Minibinder mutations against a Strongyloidea galectin

The target is a galectin from Strongyloidea, or possibly one domain of it.

Target sequence: MSNVQFSTEIYNPSNPIEVPVKGFTYGQRLRVVLKPTDKKDKKFHINLKNGDDIVVHFNPRLKDEALVFNSFYQGNWQYEERASVVFPFKKNEIYTIEFVATGQNSVTVHLNGMLLYEFKERQSGWSVSSIEVGGDVFIHSIHIG

Starting minibinder sequence: MKFENYDIEDILKGKEVSLSKGREIAKQAKGPVQLFFNKKTGKSYLLDYKTDKEKAKELLKEQ

Modelled complex:
Amino acid sequence: MSNVQFSTEIYNPSNPIEVPVKGFTYGQRLRVVLKPTDKKDKKFHINLKNGDDIVVHFNPRLKDEALVFNSFYQGNWQYEERASVVFPFKKNEIYTIEFVATGQNSVTVHLNGMLLYEFKERQSGWSVSSIEVGGDVFIHSIHIG
Amino acid sequence: MKFENYDIEDILKGKEVSLSKGREIAKQAKGPVQLFFNKKTGKSYLLDYKTDKEKAKELLKEQ
Repeated sequence: MSNVQFSTEIYNPSNPIEVPVKGFTYGQRLRVVLKPTDKKDKKFHINLKNGDDIVVHFNPRLKDEALVFNSFYQGNWQYEERASVVFPFKKNEIYTIEFVATGQNSVTVHLNGMLLYEFKERQSGWSVSSIEVGGDVFIHSIHIG
Repeated sequence: MKFENYDIEDILKGKEVSLSKGREIAKQAKGPVQLFFNKKTGKSYLLDYKTDKEKAKELLKEQ
């Protein structure tokens, strides 16, 4: 039975927050509602993690006006990828960011419904065991399902 | 909605609530609140995420 409801939703989470999950597979979506804040580093991240590894690292950097993607595997950052869209984030505005698990070993990342990037998974056989959100951001809610 | 903390303590221990009521409570809470929806049973639960992370993991496993 397909259910339009998320299986878990967190409102007013702490920052940083790590939410355990039972994978992130085709048909599932992560939605994060957040507001970038005017703090020192002016960057935030959303991570899909497998234990201490990061399968998908999404790192908007407001100082650089860059949407950076990477992975963290066996203690090492891998190679950076950058979305080629015009940098969309402004401080103190609320955004809805969604990660959609595709059936093709990738995650598409959307901002307010607009596709920003497709990140191909780099190590086959990885699963997602948690979601992490942190950085210079006020997190309103996280929805997983 | 009145949940200045006196009704919340019982609900935030993982008691079943309707999905719509749970979202209403969670959106107006002053601290972290997690809403679980079990797709197998159709039941929803609220939990104070900040102070009961082990209960949150337990509820997640039941999904």

All structures and binding effects here are computed predictions, and experiments might show something different.

1. K27T shortens a lysine in the binder's second helix that rests against target Y11. Predicted binding is about the same, and the starting design remains the baseline. The variant cannot be placed reliably on the target, but the result suggests that the lysine's contact is dispensable.

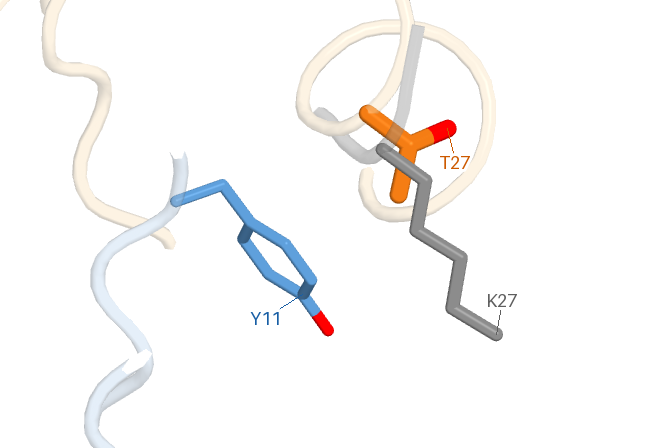
K27T beside target Y11, with the old side chain in gray, the new one in orange and target residues in blue. Here and below, any dashes link polar atoms that lie close in one sampled model; the text counts only contacts that most of the models share.

2. L35S+E62Q+Q63E changes the binder's second strand and its tail. L35 lies against target E9 and makes backbone hydrogen bonds to T8 and E9; Q63 touches target S7 and bonds to its backbone; E62 has no steady contact. The variant is a poorer predicted binder and is dropped. Its placement is uncertain. Serine may support the strand pairing less well than leucine, though the tail mutations could also be responsible.

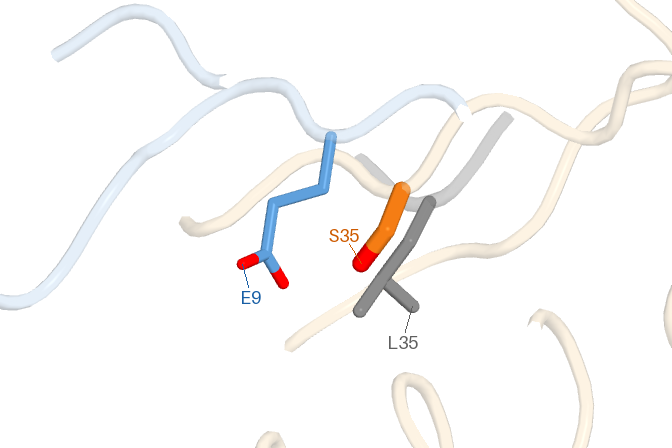
L35S beside target E9.

3. F36Y adds a hydroxyl to a second-strand ring that only grazes target S7 and T8. The modelled interaction hardly changes, so the baseline stands. There is no dependable structure to show what the tyrosine does.

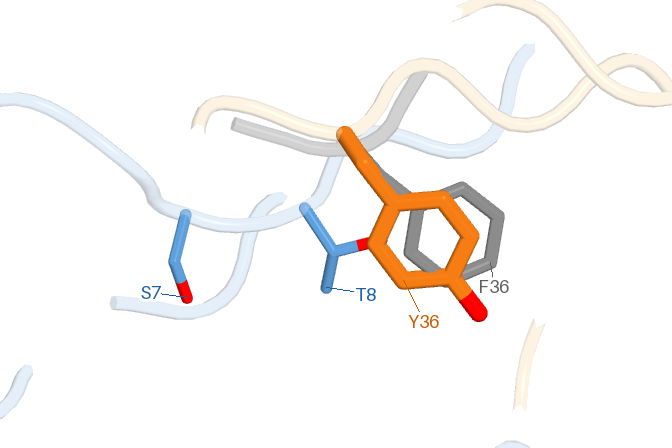
F36Y with target S7 and T8.

4. A26W+F37L enlarges one side chain and shrinks another. A26, in the second helix, touches target Y11 and makes a backbone hydrogen bond to N12. F37, in the second strand, lies against target Q5 and S7 and pairs with the S7 backbone. The modelled interaction gets weaker, and neither mutation is kept. Tryptophan may crowd Y11, or leucine may cover less surface, but no reliable pose is available to distinguish these explanations.

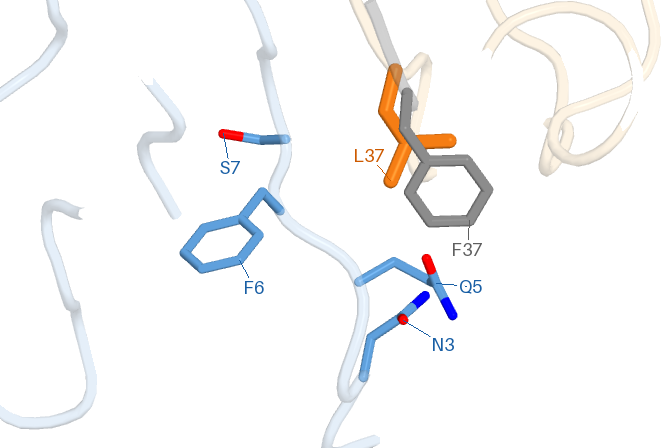
F37L near target N3, Q5, F6 and S7, with the variant overlaid on the baseline pose.

5. Q34W replaces a second-strand glutamine that hydrogen-bonds to target T8 and touches I10. The variant is a better predicted binder and becomes the baseline. The tryptophan lies against target T8, I10 and V19, while binder F36 gains contact with T8 and binder Q63 gains a hydrogen bond to S7. The added nonpolar contact probably outweighs the losses: binder L35 no longer bonds to T8, and binder Y49 lets go of target I17 and E18.

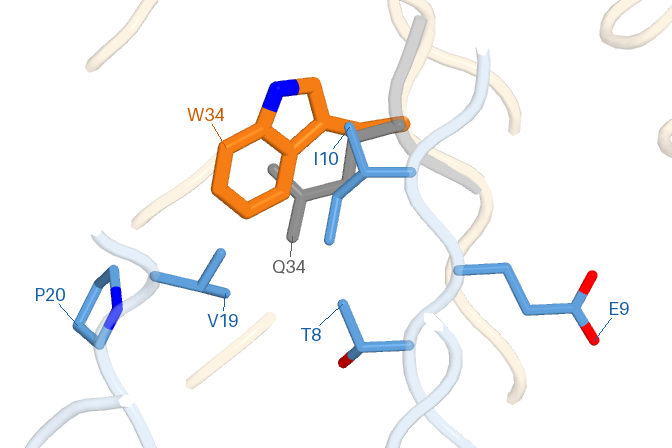
Q34W among target T8, E9, I10, V19 and P20.

6. R23Y+K27R+P32A alters the second helix and the following loop. R23 forms a salt bridge with target E9, K27 touches target Y11, and P32 sits against target N12 and P13. This is a far poorer predicted binder, and it is discarded. Its pose is unresolved. Tyrosine cannot supply the charge for the salt bridge, which is a plausible cost, but any of the mutations may contribute.

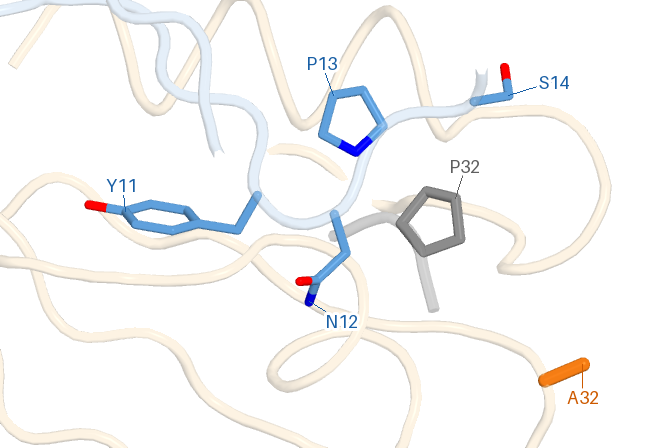
P32A near target Y11 to S14, with the variant superimposed on the baseline pose.

7. P32A alone removes the proline ring that meets target N12 and P13. The modelled interaction weakens, so proline stays. Alanine only brushes target Y11 to P13, and new contacts from binder Y49 to target I17 and binder L60 to target T8 apparently do not compensate. The loss is smaller than in variant 6, suggesting that R23Y+K27R does additional harm there.

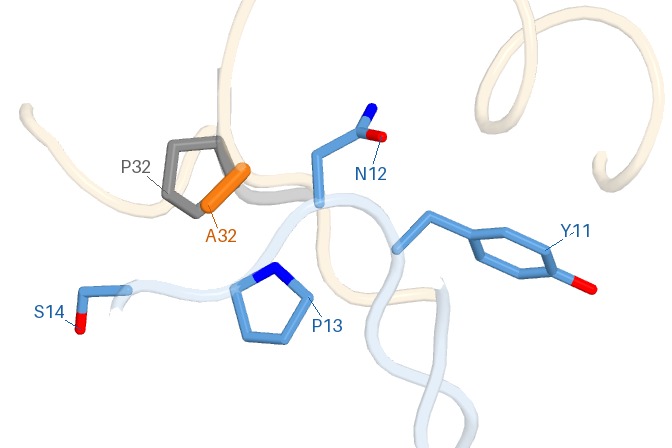
P32A with target Y11, N12, P13 and S14.

8. N5G+Y49F changes an early loop residue and a third-helix tyrosine, neither of which steadily touches the target in this baseline. The result is a poorer predicted binder, which is set aside. The new residues make no steady contact either, so the contacts do not explain the loss.

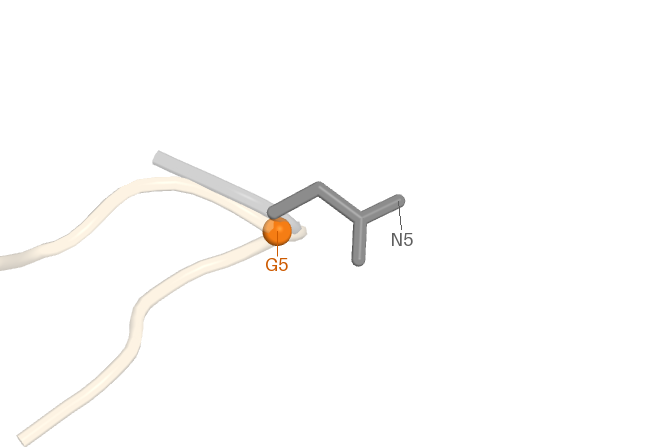
N5G, with no target residue near enough to draw.

9. W34A+K61E removes the tryptophan lying against target T8, I10 and V19, and reverses the charge of a third-helix lysine that makes a backbone hydrogen bond to target K22. The modelled interaction gets far stronger, and both mutations enter the baseline. A34 only skims target E9 and I10, and E61 scarcely reaches K22. However, binder Y49 now settles against target I10 and I17, and binder L60 against K22, although Q63 loses a hydrogen bond to target S7. A small residue at 34 may let the third helix fit more closely, and glutamate may suit the positive charge of K22. Their separate effects are unknown.

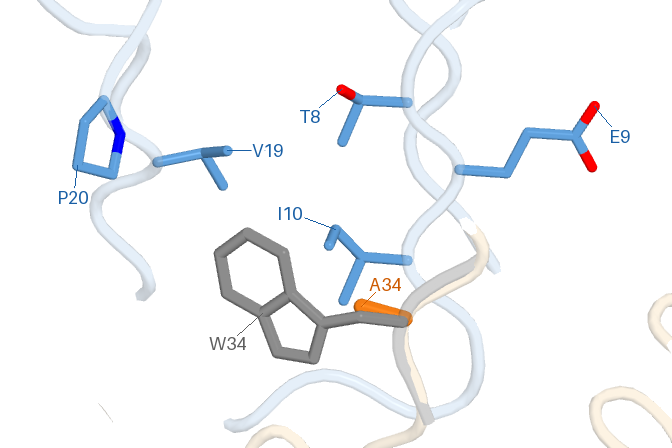
W34A among target T8, E9, I10, V19 and P20.

10. D52F puts an aromatic ring in place of a third-helix aspartate with no steady target contact. This gives a better predicted binder and a new baseline. F52 rests against target T8 and P20, and binder K53 also reaches P20. Binder G31 and Y49 gain hydrogen bonds to target N12 and E18, respectively. Binder F36 loses contact with target T8, L60 stops packing against K22, and Q63 loses its bond to the S7 backbone. The gain probably comes from covering the nonpolar proline ring and threonine methyl group, a task ill suited to aspartate.

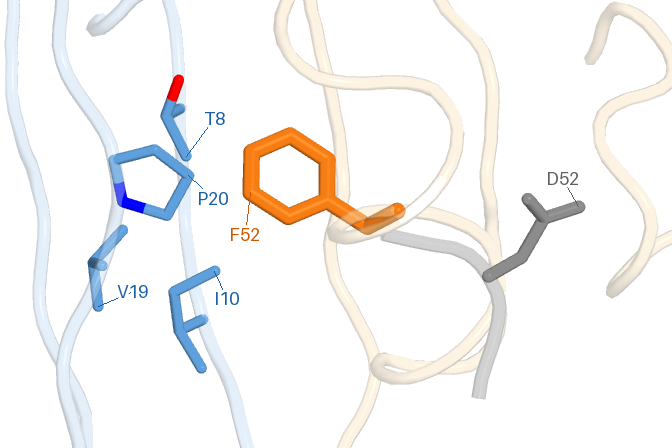
D52F near target T8, I10, V19 and P20, with the old binder overlaid on the new pose.

11. F36L replaces the second-strand ring that lightly touches target S7 and T8. The modelled interaction gets weaker, and phenylalanine is retained. Leucine does pack against T8, and binder F52 gains target V19, so the contacts do not account for the decline. Since tyrosine is tolerated in variant 3, an aromatic ring here may help support the binder's own fold.

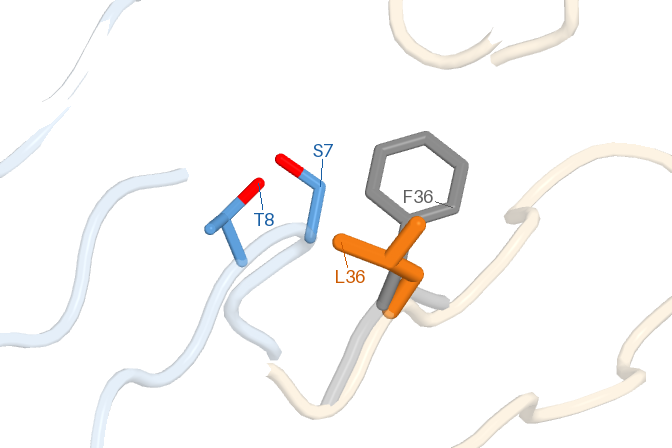
F36L with target S7 and T8.

12. N5G by itself changes the loop asparagine, which has no steady target contact. Predicted binding is essentially unchanged, and the baseline stays. Glycine makes no steady contact either. This hints that Y49F is the cost in variant 8, although the baselines differ.

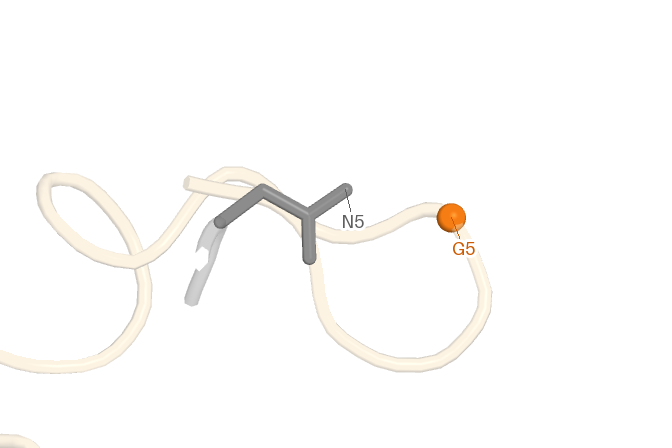
N5G, with the old binder overlaid on the new pose and no target residue close enough to show.

13. K21M+Y49F+T51I changes the second and third helices. Y49 touches target I10 and I17 and hydrogen-bonds to the E18 backbone, whereas binder K21 and T51 have no steady contact. The variant is a better predicted binder, and all three mutations are carried forward. F49 gives up the hydrogen bond but touches target V19 as well as I10 and I17, while M21 and I51 remain without steady contacts. Phenylalanine may suit this hydrophobic patch once position 49 is seated against it, which it is not in variant 8. The other mutations could also help, through the binder's fold.

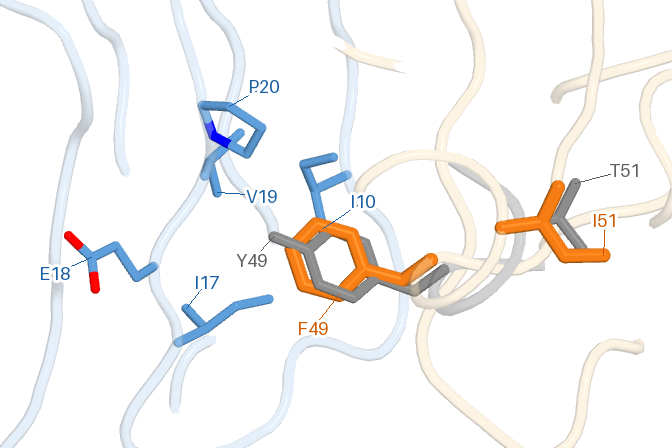
Y49F+T51I with target I10, I17, E18, V19 and P20.

14. S20E+P32A replaces a second-helix serine with no steady target contact and the loop proline, which now lies against target N12, P13 and S14. The modelled interaction holds about level, and the baseline is kept. Binder E20 has no steady contact, while A32 forms a backbone-to-backbone hydrogen bond with N12. That bond, not seen in variant 7, may offset the loss of the ring.

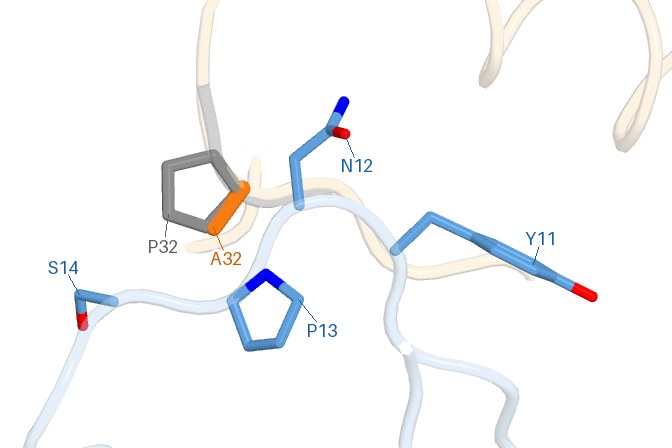
P32A beside target Y11 to S14.

15. P32Y puts a large aromatic residue in place of the same proline against target N12, P13 and S14. The modelled interaction becomes far weaker, and the mutation is dropped. The binder shifts, leaving tyrosine in only glancing contact with N12 and P13. Binder A26 and G31 lose their backbone hydrogen bonds to N12. At the strand's other end, binder K39 takes over from F37 at target Q5, and binder F36 meets target F6. Tyrosine seems too bulky for the close fit around N12.

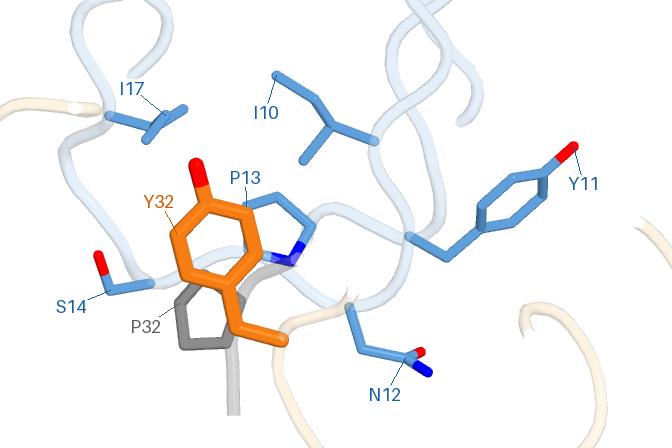
P32Y with target I10 to S14 and I17.

16. E4K+N5G+P32A changes two early loop residues that lack steady target contacts, along with the proline touching target N12, P13 and S14. Predicted binding is much the same, leaving the baseline in place. Binder K4 and G5 do not engage the target, and A32 again pairs with the N12 backbone, consistent with the compensation proposed for variant 14.

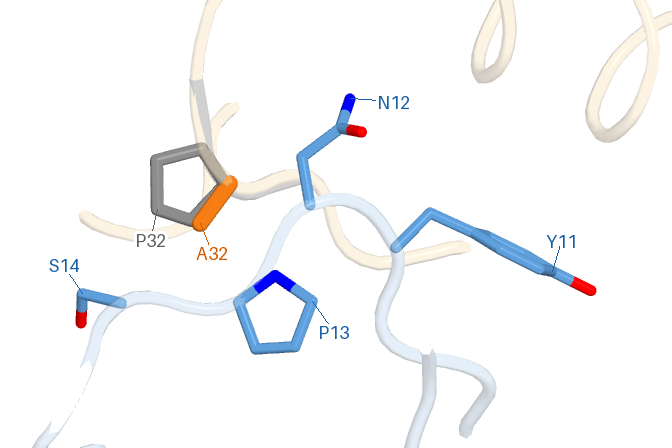
P32A next to target Y11, N12, P13 and S14.

The best design is variant 13, a far better predicted binder than the start, from which it differs by K21M+Q34A+Y49F+T51I+D52F+K61E.

Final sequence: MKFENYDIEDILKGKEVSLSMGREIAKQAKGPVALFFNKKTGKSYLLDFKIFKEKAKELLEEQ

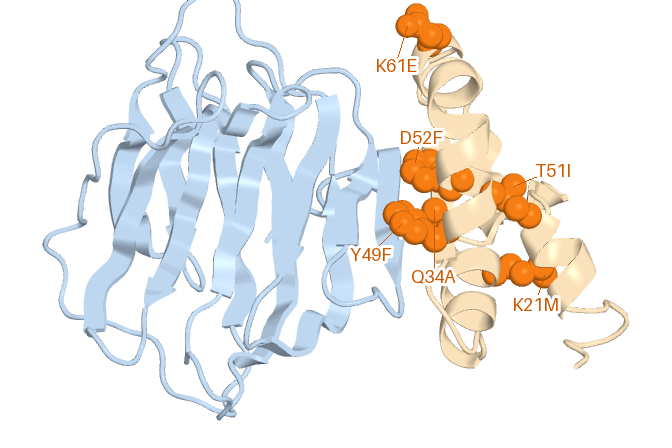
The final complex, with the target in pale blue, the binder in pale orange and side chains that differ from the start as orange spheres.

The predictions favor a binder that pairs a strand with the target's strand and lays a hydrophobic helix face beside it. In the confidently modelled final complex, binder V33, L35 and F37 pair backbones with target Y11, E9 and S7. Nonpolar side chains appear to suit these positions, although replacements at 35 and 37 are seen only in combinations. On the third helix, F49 covers target I10, I17 and V19, F52 covers T8 and P20, and binder K53, A56 and L60 gather around P20. The aromatic ring at 52 has the clearest individual support. At 34, tryptophan is favored over glutamine, but alanine together with E61 does far better still.

Around this core, the predictions favor complementary charges, with binder R23 bridging to target E9 and binder E61 to target K22. They also favor compact residues at binder 26, 29, 31 and 32 around target N12. Proline is the dependable choice at 32, as alanine is tolerated only in the later combinations. The changes to avoid are a bulky residue such as tyrosine at 32, leucine in place of the aromatic ring at 36 and, less certainly, loss of the positive charge at 23.